# Reviewing a minibinder for a Sphingomonadales phage head-tail adaptor

The starting design is an 87-residue helical minibinder that rests its first two helices against an SPP1 family predicted phage head-tail adaptor from Sphingomonadales.

Target sequence, possibly one domain of the protein: MRAGPRNRRIVFQRKTVVIDDYGGEIETWTDYAILWAGVIWGTGAERREAAQLSASQPATFRVLGNSETLALSVLDRISFAGGLWNITSVVPLALNEGVEVTAIRAAA

Starting design: SGSDDEEDALSALADAMIERNIREIIQRLRSQLKAGGKSAATEEIAILQVSVEPNSKRAERAKNPEMKRRLLRMIEEARRLLQELAQ

Modelled complex:
């Protein structure tokens, strides 16, 4: 597998819940981290396989490893390329060197 | 020996992150089911569906036997949940 340079800017967003004046819950997404990432779009075969499981485009994002990125969660989401992406996995590439995030594009 | 120690540390980190991945995906799905049933959880079902195999493959590589058993049990829970929701 070939890793490209980290030349695309992406935003990781994290959900918070705020209680309004009437006791209702408001879910708010805030920026958690703005990072440079390598983006791997996958082959045509990989996209067709993912589409069989869902109607969504997959992508892989590789970011530098640090305390911020090691704390990324599948509960977070990515804002990138005019769309939102649901995270499906977060795994290390190497100790303190890189984190690989897989995601599928969210339905509009 | 330093290379072997780093490989073991990386493996343990990966196992912990896979456990977190699986736990959080299931948590997200169950939260949406509680909020509005299957119709509210369509996106979360799709996330779990595409996540099971990659996480299962990583779990099979776990070196610690107790951790491996725990990860595989969590993956089996995920598969059962998907099967129940498909009915």
């Amino acid at each position: 597998m070939r890793a490209g340079p980290r030349n695309r800017r992406i935003v990781f967003q994290r959900k918070t819940v705020v209680i309004d004046d009437y006791g209702g819950e408001i879910e708010t997404w805030t920026d958690y981290a703005i990072l440079w990432a390598g983006v791997i779009w996958g082959t045509g075969a990989e996209r067709r396989e993912a589409a069989q499981l869902s109607a969504s485009q997959p992508a892989t994002f590789r970011v530098l490893g640090n305390s911020e990125t090691l704390a990324l969660s599948v509960l977070d989401r990515i804002s990138f390329a005019g769309g939102l992406w649901n995270i499906t996995s977060v795994v290390p590439l190497a100790l303190n060197e890189g984190v690989e995030v897989t995601a599928i594009r969210a339905a509009a | 020996s330093g290379s072997d120690d780093e490989e073991d540390a990386l493996s343990a980190l990966a196992d912990a992150m896979i456990e977190r991945n699986i736990r959080e995906i299931i948590q997200r799905l169950r939260s949406q089911l509680k909020a509005g049933g299957k119709s509210a959880a369509t996106e979360e079902i799709a996330i779990l569906q595409v996540s099971v195999e990659p996480n299962s493959k990583r779990a099979e590589r776990a070196k610690n036997p107790e951790m491996k058993r725990r990860l595989l049990r969590m993956i089996e829970e995920a598969r059962r949940l998907l099967q129940e929701l498909a009915q």

Helix 1 runs from the target's Leu93–Leu95 loop, past Pro92 and Val90, to the loop carrying Ser73–Leu75. Helix 2 lies over the target's strand residues Asn86, Thr88 and Ile104 and reaches Leu53.

All structures and changes in binding described here are predictions, with nothing measured. Every change is to the binder, and each design is built on and compared with the reference, the best design so far.

## Design 1

If Met17Thr/Ile25Met/Gln27Met is introduced, the binder is predicted to bind far worse. No reliable pose emerges. In the reference, Met17 lies against target Leu70 and Val90–Pro92, and Ile25 against Val74, while Gln27 has no stable partner. Short, polar threonine probably cannot cover methionine's hydrophobic patch.

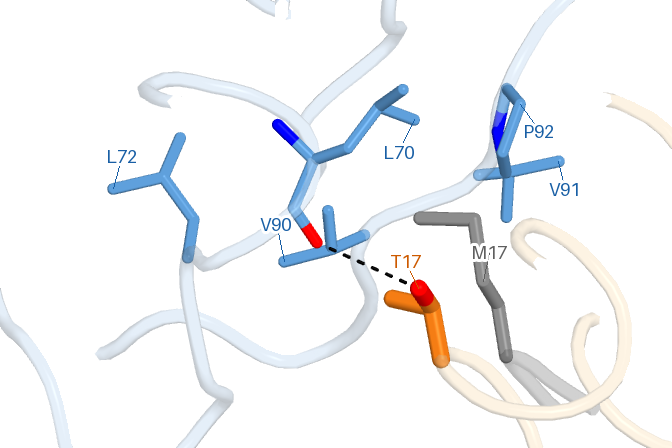
Met17Thr beside target Leu70 and Val90–Pro92, with the old side chain gray, the new one orange and target residues blue. Each close-up shows one of several predicted models, with close polar atoms joined by dashes; some don't hold up in repeat predictions, and the text doesn't count them.

## Design 2

Leu10Ala/Leu13Ile/Glu24Gln/Arg28Met merits a look because it is predicted to impair binding. Leu10 spans target Pro92–Leu95, whereas alanine reaches only Leu95, and Ile13 merely grazes the Pro92 that leucine rests on. Gln24 keeps the hydrogen bond to target Ser73, and Met28 still meets Leu75, so thinner packing early in helix 1 is the likelier cost.

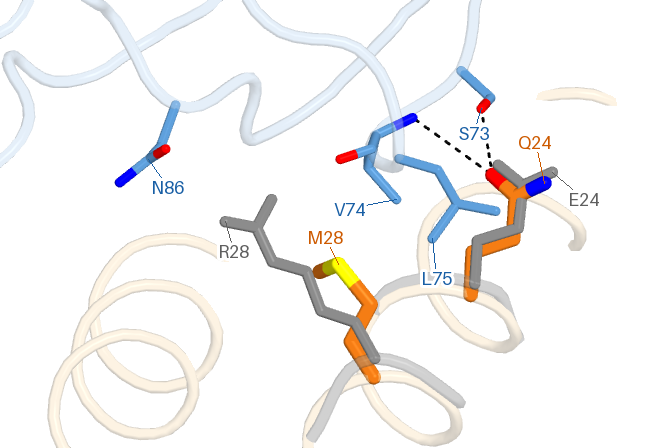
Glu24Gln and Arg28Met near target Ser73, Val74 and Leu75.

## Design 3

For the Leu13Phe/Asn21Met/Ile25Val/Ile47Ser variant, predicted binding strength shrinks sharply. The complex cannot be placed with confidence. Asn21 hydrogen-bonds to the backbone of target Val90, which methionine cannot replicate. The other changes alter side chains resting on target Pro92, Val74 and Asn86, so the cause may be shared.

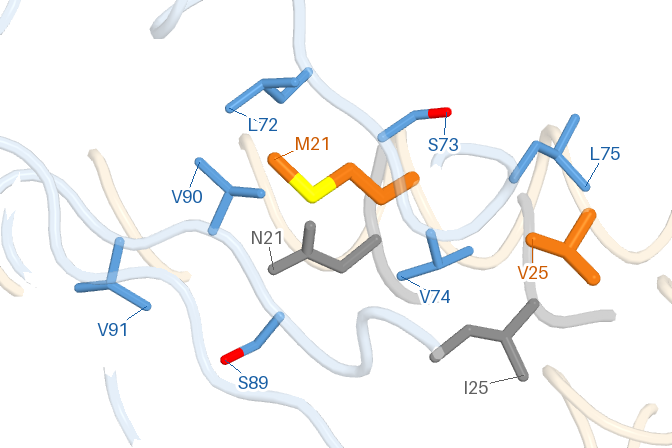
Asn21Met and Ile25Val near target Val74, Ser89 and Val90.

## Design 4

With Ala14Gly/Gln27Ser/Arg28Lys, the binder is expected to bind much less well. No dependable pose is found. Glycine removes the methyl group that touches target Pro92 and may loosen helix 1. Lysine keeps the charge of Arg28, which lies on target Leu75, and position 27 has no steady contact to lose.

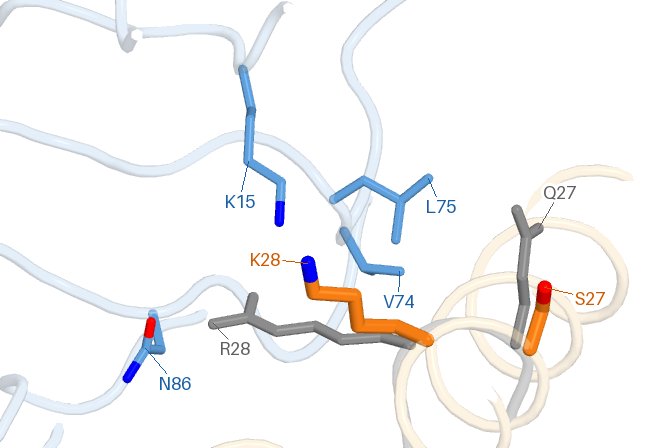
Arg28Lys and Gln27Ser, overlaid on the reference pose, near target Lys15, Val74 and Leu75.

## Design 5

Ala9Phe/Met17Leu/Glu43Leu/Ile47Phe is notable for a large predicted loss of binding. The pose is unresolved. Leu43 cannot keep glutamate's hydrogen bond to target Asn86, and Phe47 adds bulk beside that same residue. Leu17 stays hydrophobic but has less reach than methionine, while Ala9 only skims target Leu95 in the reference.

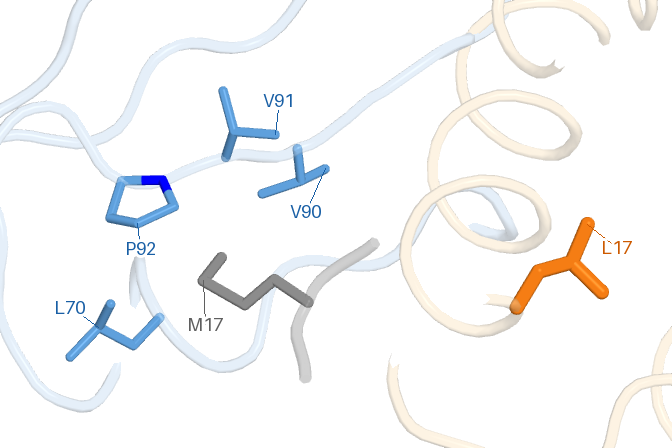
Met17Leu, overlaid on the reference pose, beside target Leu70 and Val90–Pro92.

## Design 6

For Leu10Gln/Arg28His/Ser51Ile/Asn55His, modelled binding falls steeply. No convincing complex forms. Gln10 brings a polar amide to the largely nonpolar target Pro92–Leu95 stretch, and Ile51 lacks the hydroxyl that bonds to the backbone of target Thr88. Either could matter, and the two histidines cannot be judged separately.

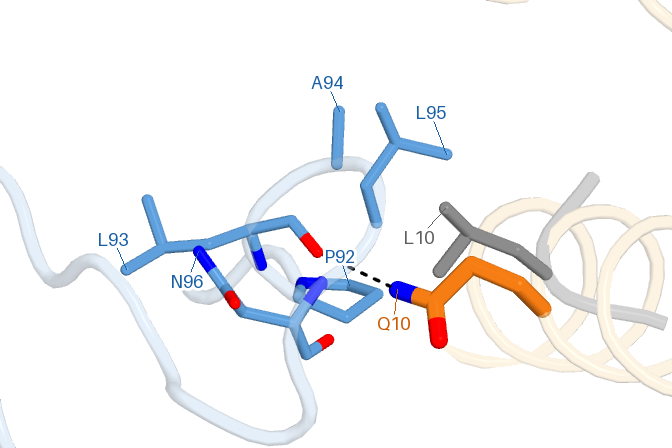
Leu10Gln beside target Pro92–Asn96.

## Design 7

If Arg20Lys/Asn21Ser/Glu24His/Ile47Lys is made, the binder should bind worse, by prediction. Helix 1 gives up its hydrogen bonds to target Ser73 and to the backbones of Leu70, Leu72 and Val90. Binder Leu10 and Met17 also slip off target Leu95 and Val91. Lys47 gains a bond to the backbone of target Val74, apparently too little compensation.

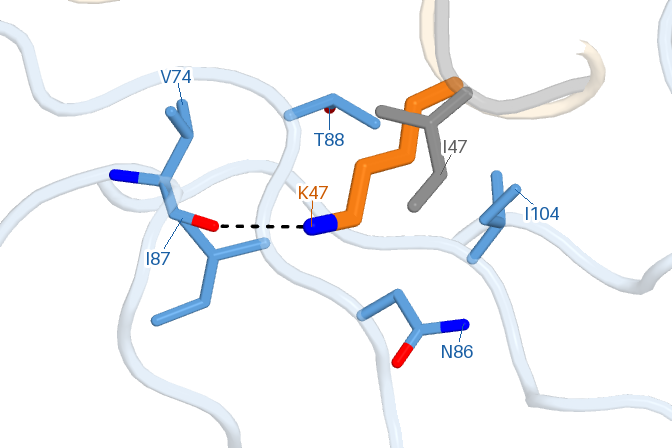
Ile47Lys among target Val74, Asn86 and Thr88.

## Design 8

Leu13Glu/Ala14Tyr/Glu43Asp/Gln49His deserves attention for badly impairing predicted binding. Its placement is uncertain. Leu13 and Ala14 both sit on target Pro92, where a charge and a large ring are plausibly unwelcome. Asp43 may fall short of target Asn86, while Gln49 only brushes target Leu53 to begin with.

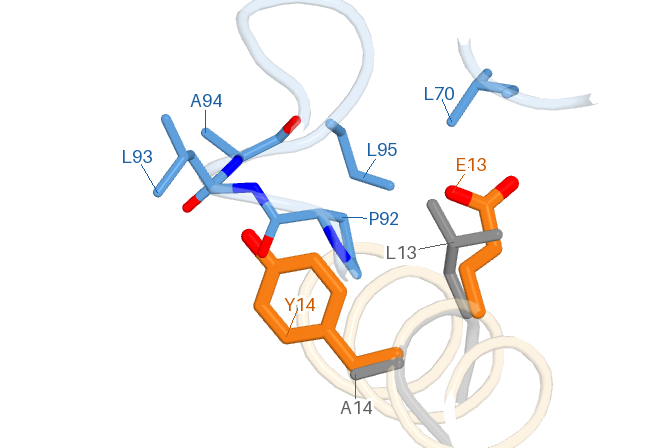
Ala14Tyr and Leu13Glu, overlaid on the reference pose, near target Leu70 and Pro92–Leu95.

## Design 9

For the Glu6Asp/Leu10Gln/Asn21Thr/Glu24Gly variant, computed binding strength drops a long way. No trustworthy pose remains. Glu6 is marginal, but position 10 again turns polar, Thr21 may not reach the backbone of target Val90, and Gly24 has no side chain to offer target Ser73 or Leu75.

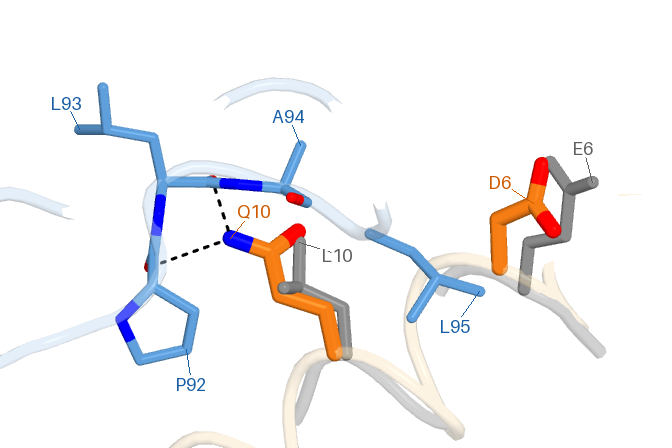
Leu10Gln and Glu6Asp near target Pro92–Leu95.

## Design 10

Given Leu10Ile/Asn21Tyr/Arg28Asn/Ile47Ser, the binder is predicted to hold the target far more weakly. The pose is not defined. Tyrosine is probably too large for the space Asn21 occupies by target Val74, Ser89 and Val90. Asn28 and Ser47 offer less surface to target Leu75 and Asn86, and Ile10 reshapes the loop contact.

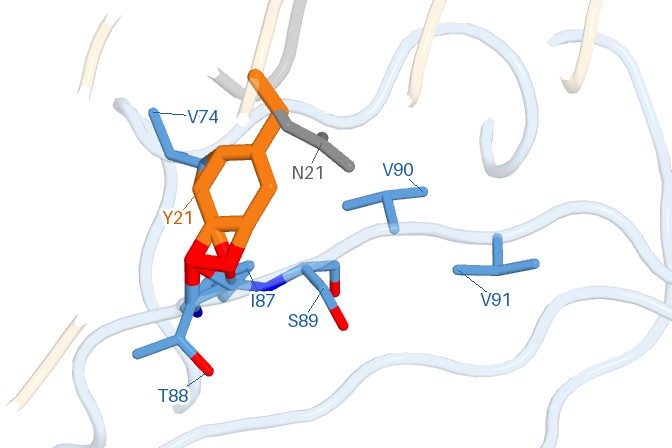
Asn21Tyr near target Val74, Ser89 and Val90.

## Design 11

Met17Val/Glu24Leu/Glu43Ile is worth examining because it greatly weakens modelled binding. No firm pose results. Neither replacement for glutamate can hydrogen-bond to target Ser73 or Asn86. Valine, like threonine and leucine before it, may be too short at position 17 to bridge target Leu70 and Val90–Pro92.

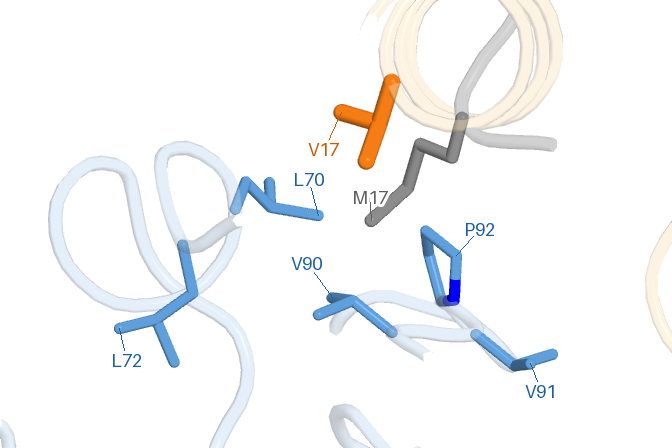
Met17Val beside target Leu70 and Val90–Pro92.

## Design 12

For Leu13Phe/Ile18Met/Glu24Ile/Ile47Leu, predicted binding declines severely. The binder finds no clear position. Ile24 forfeits the bond to target Ser73, and Phe13 may crowd target Pro92. The other changes are conservative, at positions touching target Val91 lightly and Asn86, so the old contacts identify no single cause.

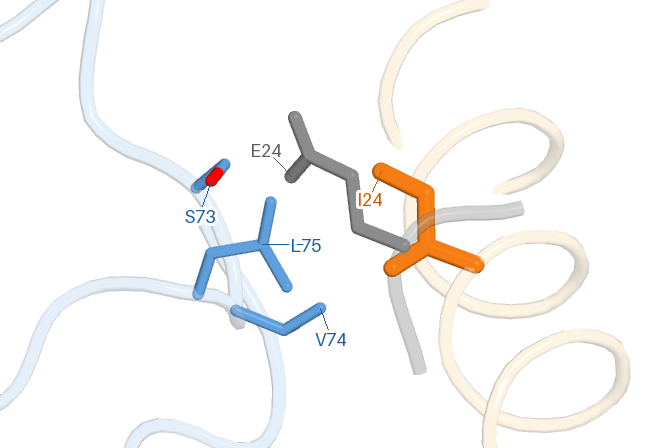
Glu24Ile beside target Ser73, Val74 and Leu75.

## Design 13

If Ala9Lys/Ile25Leu/Arg28Glu is introduced, the binder is predicted to bind better. Glu28 still lies on target Leu75 and adds a salt bridge to target Lys15, a plausible benefit of reversing the charge. Leu25 keeps the contact with target Val74, and Lys9 has no steady partner. All three changes enter the new reference.

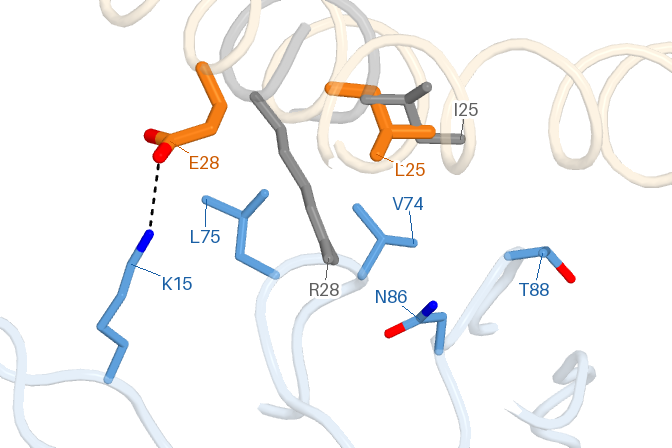
Arg28Glu and Ile25Leu near target Lys15, Val74 and Leu75.

## Design 14

Leu10Phe/Met17Tyr/Ala46Glu/Arg69Lys merits a look because it improves predicted binding. Tyr17 preserves methionine's packing on target Val90–Pro92, and its hydroxyl can account for a new bond to the Leu70 backbone. Phe10 covers target Pro92–Ala94, where the reference's leucine meets Ala94 and Leu95. Glu46 reaches a surface alanine misses, hydrogen-bonding to target Ser54 and Ser56 and lying against Ile104. Lys69, on helix 3, has no steady target contact.

Binder Ile47 and Val50 also settle onto target Thr88, while Arg20 and Asn55 lose their bonds to the target backbone. Both helices may contribute to the gain, and this design becomes the reference.

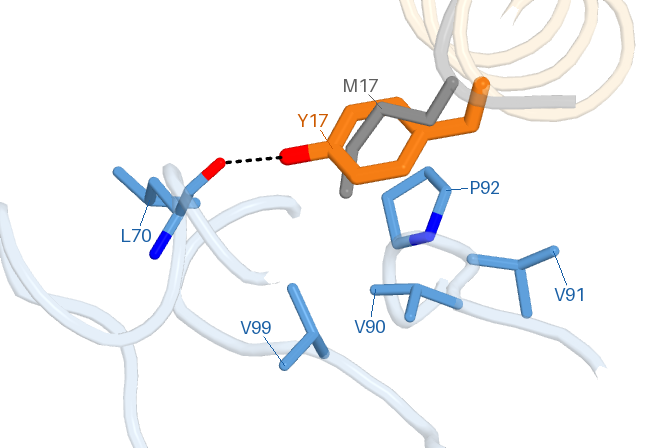
Met17Tyr beside target Leu70, Val90–Pro92 and Val99.

## Design 15

For the Glu28Arg/Ile45Arg/Pro54Asn/Asn55His variant, predicted binding strength grows. Arg28 keeps target Leu75 but surrenders the Lys15 salt bridge, which is evidently dispensable here. Asn54 adds a hydrogen bond to target Thr102, and removing proline may steady helix 2. His55 rests on target Ser89, which asparagine only skims, and Arg45 has no stable partner.

Binder Glu46 gains a bond to the backbone of target Ser56, and binder Glu53 meets target Leu53, though Ala14 eases off Pro92. Better seating of helix 2 seems the likeliest explanation. All four changes carry forward.

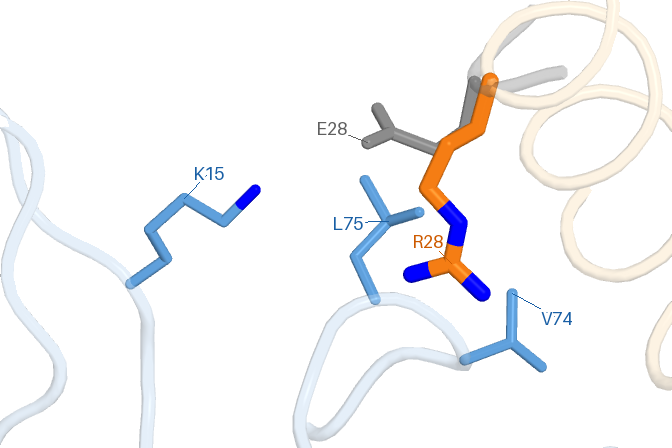
Glu28Arg near target Lys15, Val74 and Leu75.

## Design 16

With Asn21Leu/Glu43Leu/Val50Ala, the binder is expected to bind far worse. The pose becomes unreliable. The leucines cannot make the hydrogen bonds to target Val90 and Asn86, and Ala50 offers less to target Thr88 and Ile104. Leucine is close to asparagine in size, suggesting that position 21 needs polarity as well as fit.

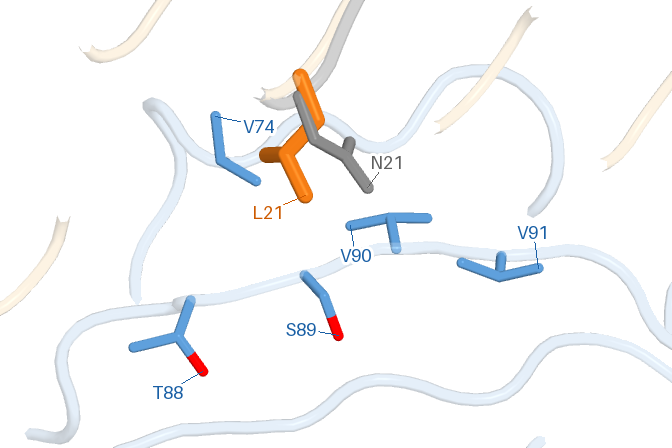
Asn21Leu, overlaid on the reference pose, near target Val74, Ser89 and Val90.

## Design 17

Phe10Met/Tyr17Glu/Leu25Pro/Ile47Val is of interest for a major predicted loss of binding. No credible complex emerges. Glu17 puts a charge on target Val90–Pro92, and Pro25 probably distorts helix 1 beside target Val74. Met10 removes the ring now lying along target Leu93–Leu95, and Val47 trims the side chain on Asn86 and Thr88.

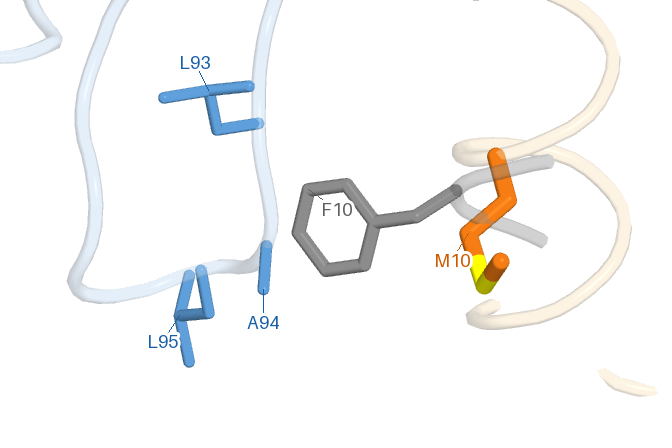
Phe10Met, overlaid on the reference pose, beside target Leu93–Leu95.

## Design 18

For Ala16Ser/Ser39Arg/Ala78Gly, predicted binding strength persists at about the same level. None of these positions steadily touches the target before or after. Binder Asn54 loses its bond to target Thr102, which suggests that bond alone is not decisive. The reference is kept.

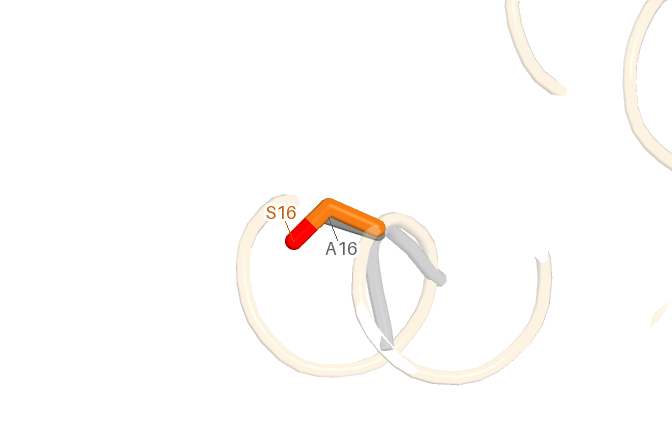
Ala16Ser, with no target residue close enough to be drawn.

## Design 19

If Ala14Tyr/Asn21Trp/Gln49Asn/Glu53Gly is made, the binder is predicted to bind far less well. Its position cannot be established. Large rings replace small side chains facing target Pro92 and Val90, and may push helix 1 away. Gly53 removes the side chain on target Leu53, which Gln49 only grazes.

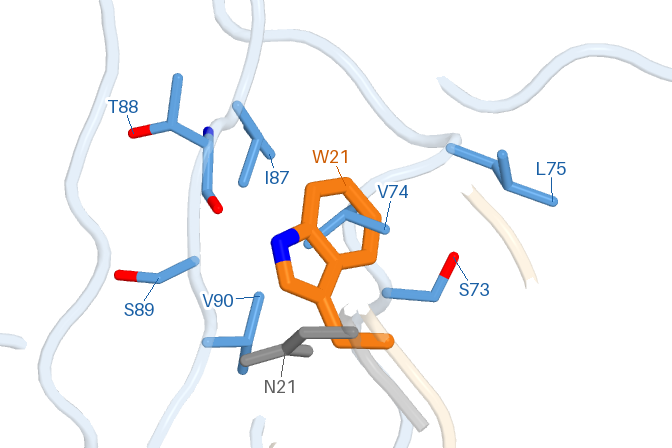
Asn21Trp, overlaid on the reference pose, near target Val74, Ser89 and Val90.

## What the target wants from a binder

Design 15 is the best overall, with a confidently modelled interface and far better predicted binding than the start. It carries Ala9Lys/Leu10Phe/Met17Tyr/Ile25Leu/Ile45Arg/Ala46Glu/Pro54Asn/Asn55His/Arg69Lys.

Final design: SGSDDEEDKFSALADAYIERNIRELIQRLRSQLKAGGKSAATEEREILQVSVENHSKRAERAKNPEMKKRLLRMIEEARRLLQELAQ

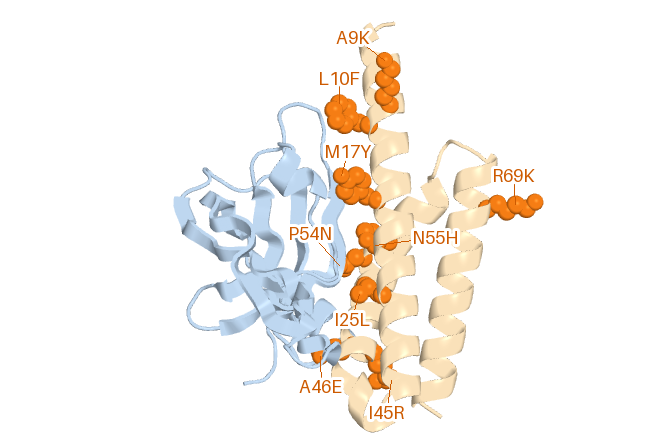
The final complex, with the target pale blue, the binder pale orange and side chains that differ from the start as orange spheres.

Because changes always come in groups, preferences at individual positions are inferences. On helix 1, the predictions favor hydrophobic cover for target Val90–Leu95: phenylalanine at 10, leucine at 13 and tyrosine at 17, which also bonds to the Leu70 backbone. They favor small alanine at 14 and asparagine at 21, bonded to the target's Val90 backbone. Binder Leu25 covers target Val74, while Glu24 and either arginine or glutamate at 28 lie on Leu75.

On helix 2, they favor a nonpolar center, with Ile47 and Val50 over target Thr88, surrounded by polar side chains. Binder Glu43 bonds to target Asn86, Glu46 to Ser54 and Ser56, and Ser51 to the Thr88 backbone. Binder Asn54 and His55 extend the interface to target Thr102 and Ser89.

The predictions argue against shorter side chains at 17, small or polar ones at 10, bulk at 14, and glycine or proline in helix 1. Every design that replaces Asn21, Glu24, Glu43 or Ile47 is predicted to bind worse, so these are best kept, and trading the interface's hydrogen bonds for hydrophobic bulk is best avoided.